How does a binder grip a surface where aromatic rings and small alanines lie among acidic side chains and exposed backbone? It has to cover the nonpolar parts while leaving the polar groups with partners. That is the problem posed here to a nanobody by a helix-turn-helix transcriptional regulator from Psychrobacter.

Target sequence: MTTKEIKQIHDINPIGMMRAKQVLELVPFGRASLWKFAKSGQFPQPIRVTGGITAWRNQDVIDWLEAQSAANDAEV

Starting nanobody: QVQLQESGGGLVQPGGSLRLSCAASGFTFSVYWMYWVRQAPEKGLEWVSTIMAKTNEANYKDSVKGRFTVSRDNAKNTLYLQMNSLKPEDAAQYYCARQNPNMYSEDPYAYRGQGTQVTVSS

Co-folded model of the target and the binder:
């Protein structure tokens, strides 16, 4: 059981990019863990866009949310 | 039970290539993120590459970007790692690992096989 509610996946536009603040609204962990998990390959790595801004592809975050949910369901 | 079996390791000269395979069973392969990790004698487990479940997008450790390519074939329950331009520092036991849903686990790569040895020498 997660201690933080995850927004419904279908509310996320699959086309586009989101920044760390937006990612943190969707995942059950904080900013320090976000970067740690990206570095360890457990969460999607961000890309750098114009002006040095770091963002995540919406589709990658959706993939992670779906895989995390499916992995929990398959643990039976 | 989760079963992962790596193969394709061997001895290669610097600059050479190897293709690793990982046969998976005992779980629904297509819904999990899969990883390649490696362990050299003087290091702990080191993350190498991730391939996502739905999009098949991949992430790589910086030192292998452009040289390694991860892929998966969900119909064959098989994960692959194509390793090109191999360097001595790539020598390690390579493991195929399944996503661990517990992200705070002491071992996020606990679901892994026995590994396959990659040796790089002249």
């Amino acid at each position: 059981m997660t201690t933080k509610e995850i927004k419904q996946i279908h509310d996320i536009n699959p086309i586009g990019m989101m920044r760390a603040k937006q990612v943190l609204e969707l995942v059950p962990f904080g900013r320090a863990s976000l970067w740690k998990f990206a570095k360890s390959g457990q969460f999607p790595q961000p890309i750098r866009v114009t002006g040095g801004i770091t963002a995540w592809r919406n589709q990658d975050v959706i993939d992670w949310l779906e895989a995390q949910s499916a992995a929990n369901d398959a643990e039976v | 039970q989760v079963q992962l079996q790596e193969s394709g390791g061997g001895l290669v000269q610097p600059g050479g290539s190897l293709r690793l395979s990982c046969a998976a069973s005992g779980f629904t392969f297509s819904v999990y993120w899969m990883y390649w990790v490696r362990q050299a004698p003087e290091k702990g487990l080191e993350w190498v590459s991730t391939i996502m479940a739905k999009t098949n997008e991949a992430n790589y450790k910086d030192s292998v970007k452009g040289r390694f390519t991860v892929s998966r074939d969900n119909a064959k329950n098989t994960l692959y790692l194509q390793m090109n331009s191999l360097k001595p520092e790539d020598a390690a036991q390579y493991y195929c690992a399944r996503q661990n849903p517990n992200m705070y686990s002491e071992d996020p790569y606990a679901y892994r096989g026995q590994g396959t040895q990659v040796t790089v020498s002249s």

All structures, and every gain or loss in binding, are computed predictions that no experiment has checked. Residues are numbered sequentially along each chain, not by an antibody scheme. Each design is built on and compared with the best so far, called the parent sequence.

What happens when the binder's CDR2 takes Thr55Arg/Asn59Tyr? The predicted effect is neutral, and the parent sequence stays. Arg55 trades threonine's hydrogen bonds to target Asp63 for salt bridges with Asp60 and Asp63. Tyr59 gives up a bond to the backbone of target Gln45 but makes one to Asp60. Binder Trp33 and Ala53 also lose their bonds to Asp63, so gains and losses may cancel.

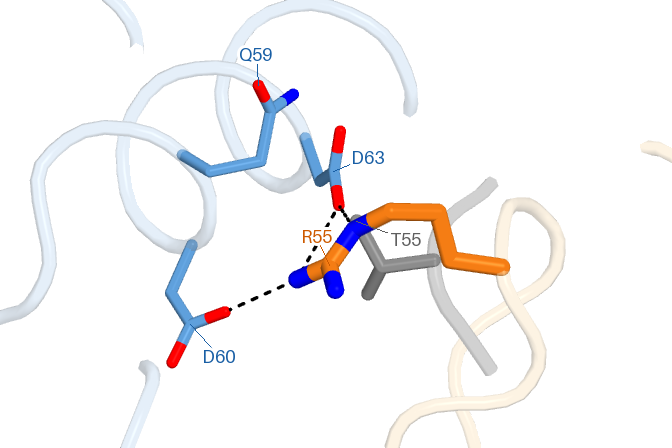
Thr55Arg, with the old side chain in gray, the new one in orange, and target Gln59, Asp60 and Asp63 in blue. Each close-up shows one of several predicted models, with close polar atoms joined by dashes; the text goes by what most predictions agree on, which may be fewer bonds.

How does Lys54Asn/Gln99Met fare? Its predicted effect is strongly negative. In the parent sequence, Lys54 forms a salt bridge with target Glu66, and Gln99 in CDR3 hydrogen-bonds to target Gln68. Removing both polar pairings may be the cost, but the design cannot be placed reliably on the target, so its new contacts are unknown.

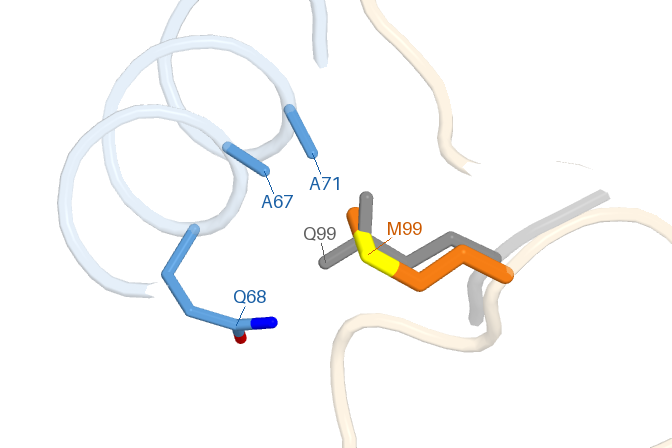
Gln99Met beside target Ala67, Gln68 and Ala71.

What about Glu57Lys/Tyr104Met? The prediction is strongly negative. Binder Lys57 gains a salt bridge with target Asp60, though it sits near the like charge of target Arg57. Met104 rests against target Phe37, as the tyrosine did. Elsewhere, binder Asn59 loses its bond to Gln45 and Thr55 its packing against Asp63. Neither substitution can be blamed alone.

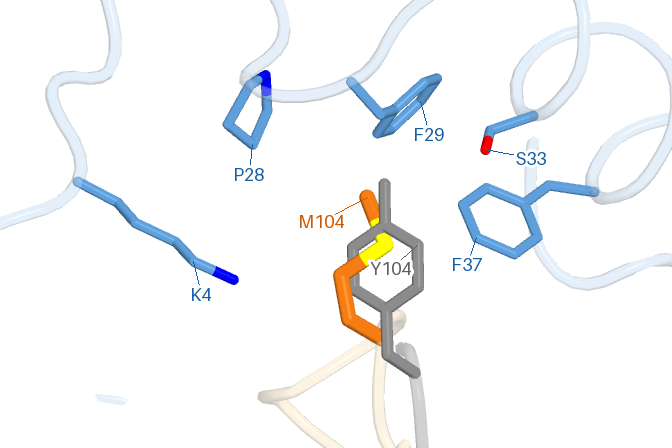
Tyr104Met with target Pro28, Phe29 and Phe37.

Does Trp33Leu/Pro101Ala change anything? The predicted effect is roughly neutral. Trp33 in CDR1 spans target Gln42, Phe43, Pro44, Trp64 and Ala67 and bonds to Asp63, whereas leucine reaches only Ala67. Ala101 keeps the proline's contacts. The contacts do not explain why so much lost packing costs so little, and the parent sequence is retained.

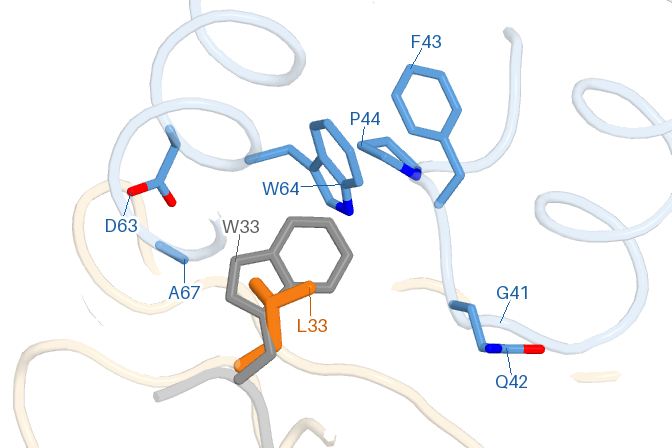
Trp33Leu among target Gln42, Phe43, Pro44, Asp63, Trp64 and Ala67.

What follows from Met52Ile/Asn59Ser in CDR2? A large negative effect is predicted. Met52 lies against target Pro44, Asp60 and Asp63, and Asn59 bonds to the backbone of target Gln45. Branched isoleucine may fit poorly and serine may be too short, but the modelled complex is too uncertain to tell.

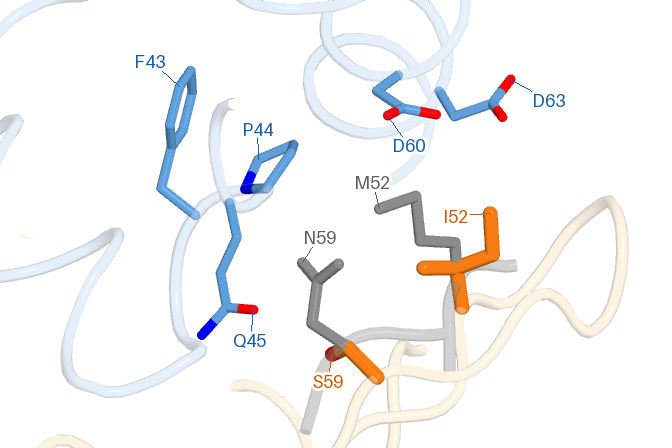
Met52Ile/Asn59Ser near target Pro44, Gln45, Asp60 and Asp63.

And Pro101Gly/Tyr109Thr in CDR3? The predicted effect is sharply negative. Gly101 bonds through its backbone to target Gln68 and Glu75 but lacks proline's packing against Ala71 and Glu75. Thr109 loses tyrosine's bond to the backbone of target Ser40. New contacts elsewhere apparently do not compensate, and glycine may also loosen the loop.

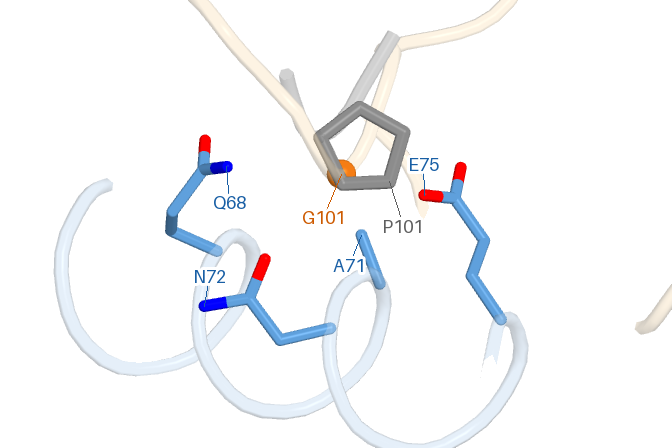
Pro101Gly with target Gln68, Ala71, Asn72 and Glu75.

Where does Tyr35Thr/Tyr109His lead? It gives a strongly negative prediction. Tyr35 in CDR1 only grazes target Gly41 and Gln42, while Tyr109 bonds to Ser40, and neither replacement keeps a stable contact. Binder Thr50 and Gln99 also lose their original hydrogen bonds. Both designs that replace Tyr109 suffer, which suggests that it matters, although neither isolates it.

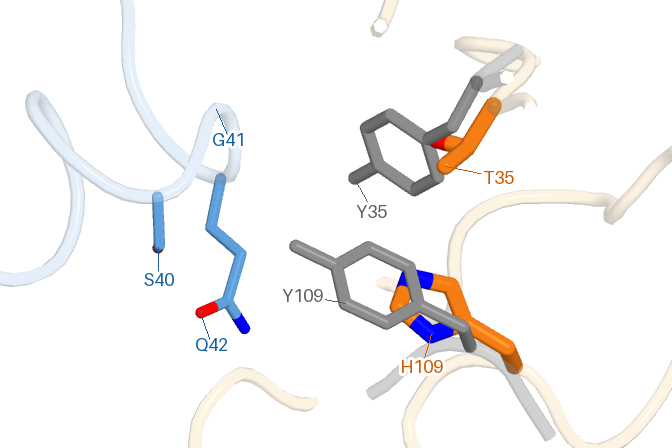
Tyr35Thr/Tyr109His beside target Ser40, Gly41 and Gln42.

What does Trp33Asn/Met52Tyr do? The predicted effect is heavily negative, and no dependable arrangement of the complex emerges. Both original side chains cover target Pro44 and nearby surface. Since leucine is tolerated at binder position 33, the trouble may be asparagine's polarity, the tyrosine at 52, or their combination.

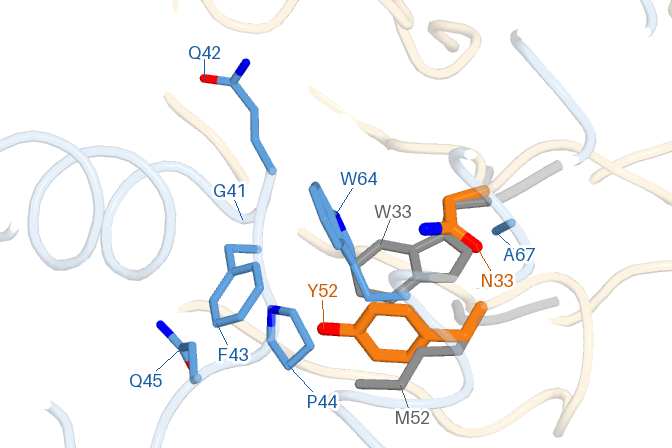
Trp33Asn/Met52Tyr with target Gln42, Phe43, Pro44, Trp64 and Ala67.

How does Val31Tyr/Glu57Arg compare? The predicted effect is positive, and this design becomes the parent sequence. Tyr31 in CDR1 settles against target Ala70, which valine hardly reached. Binder Arg57 replaces an acid near target Asp60 with a salt bridge, and it lies against target Arg57 despite their like charges. Flat guanidinium groups can stack, which may distinguish it from the earlier lysine, but either substitution could supply the gain.

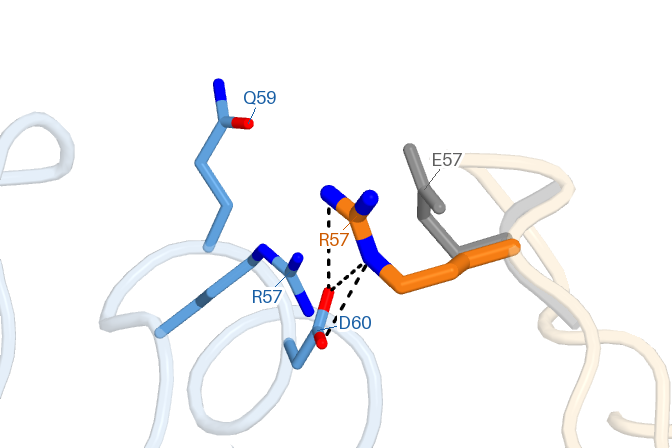
Glu57Arg facing target Arg57, Gln59 and Asp60.

What comes of adding Thr50Lys/Pro101Gly? The effect is predicted to be strongly negative. Lys50 in CDR2 keeps the bond to the backbone of target Gly41 and adds one to Phe43, while binder Asn59 loses its bond to Gln45. Gly101 again sheds the packing against target Ala71. A partly buried charge or a more flexible loop could outweigh the added hydrogen bonds.

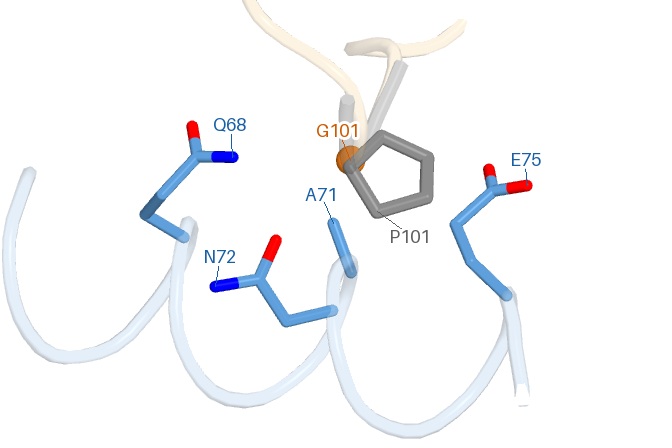
Pro101Gly near target Gln68, Ala71, Asn72 and Glu75.

How about Arg57Gln/Pro108Leu? The prediction is negative by a wide margin. Gln57 loses the salt bridge and only brushes target Asp60, while Leu108 in CDR3 still meets target Gln42. The lost charge pair is a plausible cause, though removing a proline may matter too.

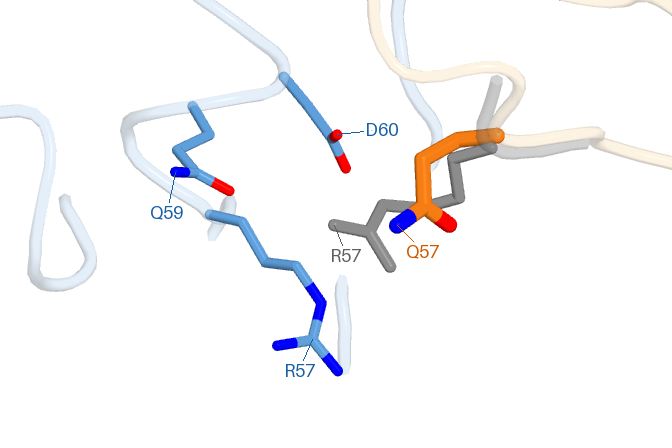
Arg57Gln with target Arg57, Gln59 and Asp60.

What happens with Met52Trp/Met103Trp? A positive effect is predicted, and both substitutions join the parent sequence. Where Met52 touched target Pro44 and Asp60, Trp52 covers Gln42, Phe43, Pro44 and Trp64, taking over some of the surface held by binder Trp33. In CDR3, position 103 shifts from target Phe37 and Trp64 to Pro28, Phe29 and Phe37. Broad indole rings probably suit these patches of prolines and aromatic residues.

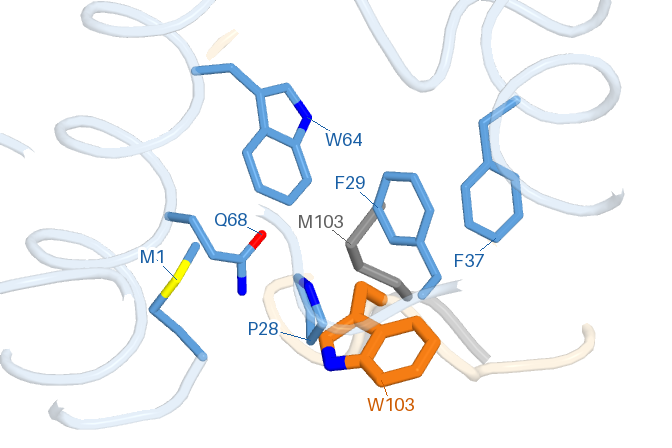
Met103Trp among target Pro28, Phe29, Phe37 and Trp64.

What is the result of Asn59Thr/Trp103Lys? The predicted effect is strongly negative, with no trustworthy placement of the binder. Lysine would bring a charge to the nonpolar patch that Trp103 covers, and threonine may miss asparagine's bond to target Gln45, but both explanations are inferences.

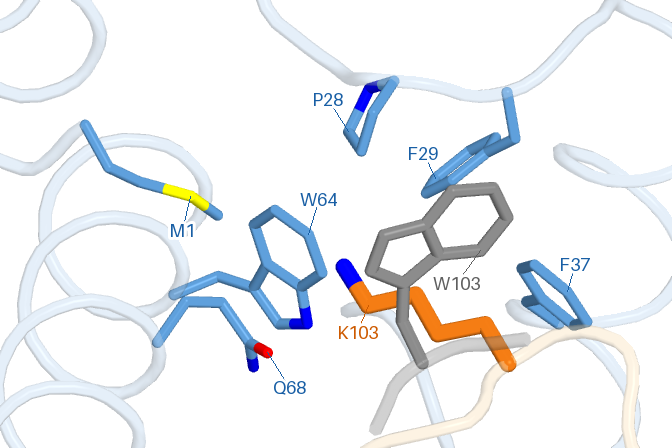
Trp103Lys with target Pro28, Phe29, Phe37 and Trp64.

And Trp52Met/Asn59Tyr? Here the predicted effect is large and negative. Met52 leaves the target's aromatic patch for Asp60 and Asp63, and binder Trp33 returns to Phe43 and Pro44. Tyr59 again exchanges the Gln45 bond for one to Asp60. That tyrosine appeared earlier in a neutral design, so suspicion falls more on the loss of Trp52.

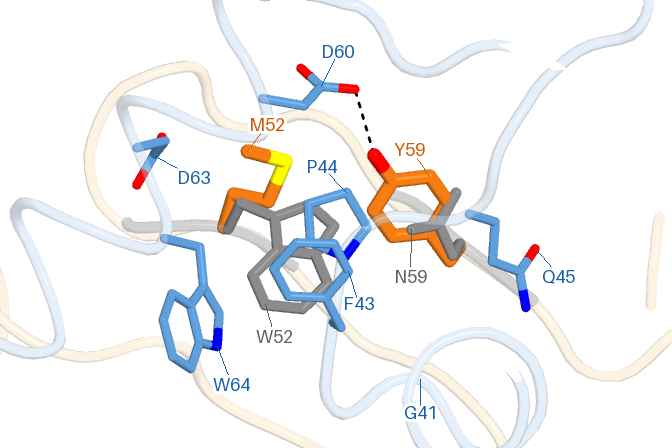
Trp52Met/Asn59Tyr near target Phe43, Pro44, Gln45, Asp60, Asp63 and Trp64.

How does Tyr31Ile/Pro108Ala turn out? Its predicted effect is negative. Ile31 only skims target Ala70, where tyrosine made firm contact, while Ala108 still meets Gln42. The backbone bonds from binder Lys54 and Thr55 to target Asp63 also disappear, so the cost may extend beyond the substituted sites.

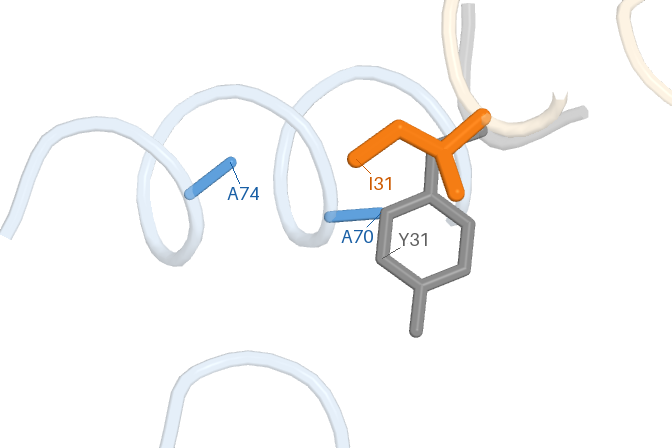
Tyr31Ile beside target Ala70 and Ala74.

What does Thr50Ser/Trp103Met bring? The prediction is strongly negative. Ser50 preserves the bond to target Gly41. Met103 contacts target Phe37, Gln42, Trp64 and Gln68 but abandons Pro28 and Phe29. Uncovering that pair seems the likelier cause, although threonine's missing methyl group may contribute.

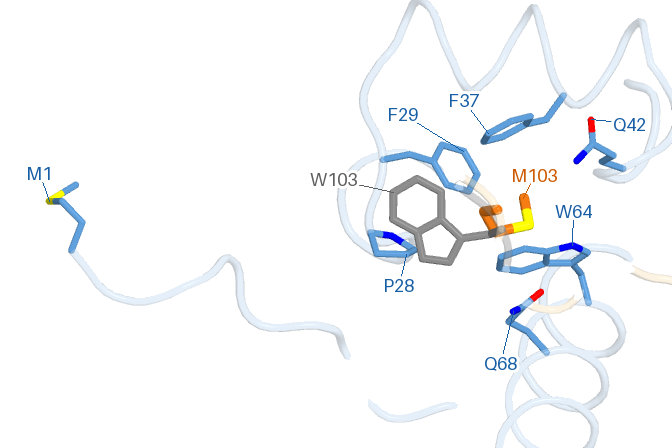
Trp103Met with target Pro28, Phe29, Phe37, Gln42, Trp64 and Gln68.

The best design overall carries Val31Tyr/Met52Trp/Glu57Arg/Met103Trp. It is predicted to bind far better than the starting nanobody, and its interface is modelled with confidence.

Final sequence: QVQLQESGGGLVQPGGSLRLSCAASGFTFSYYWMYWVRQAPEKGLEWVSTIWAKTNRANYKDSVKGRFTVSRDNAKNTLYLQMNSLKPEDAAQYYCARQNPNWYSEDPYAYRGQGTQVTVSS

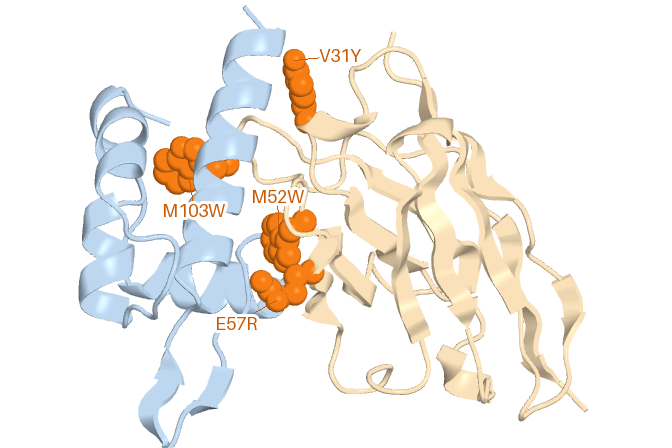
The final complex, with the target in pale blue, the binder in pale orange and the Val31Tyr/Met52Trp/Glu57Arg/Met103Trp side chains as orange spheres.

For this target, the predictions favor large aromatic side chains over the nonpolar patches: binder Trp52 against target Phe43, Pro44 and Trp64, binder Trp103 against Pro28, Phe29 and Phe37, and binder Tyr31 against Ala70. They favor basic partners for the acids, with binder Arg57, Lys54 and Arg98 meeting target Asp60, Glu66 and Glu75, respectively. The best design also keeps binder Thr50, Asn59 and Tyr109 bonded to the target's backbone, and Thr55 bonded to Asp63.

Because the substitutions come in pairs, preferences at single positions remain inferences. With that caution, the predictions argue against glycine at binder position 101, lysine at 50 or 103, and smaller side chains in place of Trp52, Trp103 or Tyr109, even when new contacts appear elsewhere.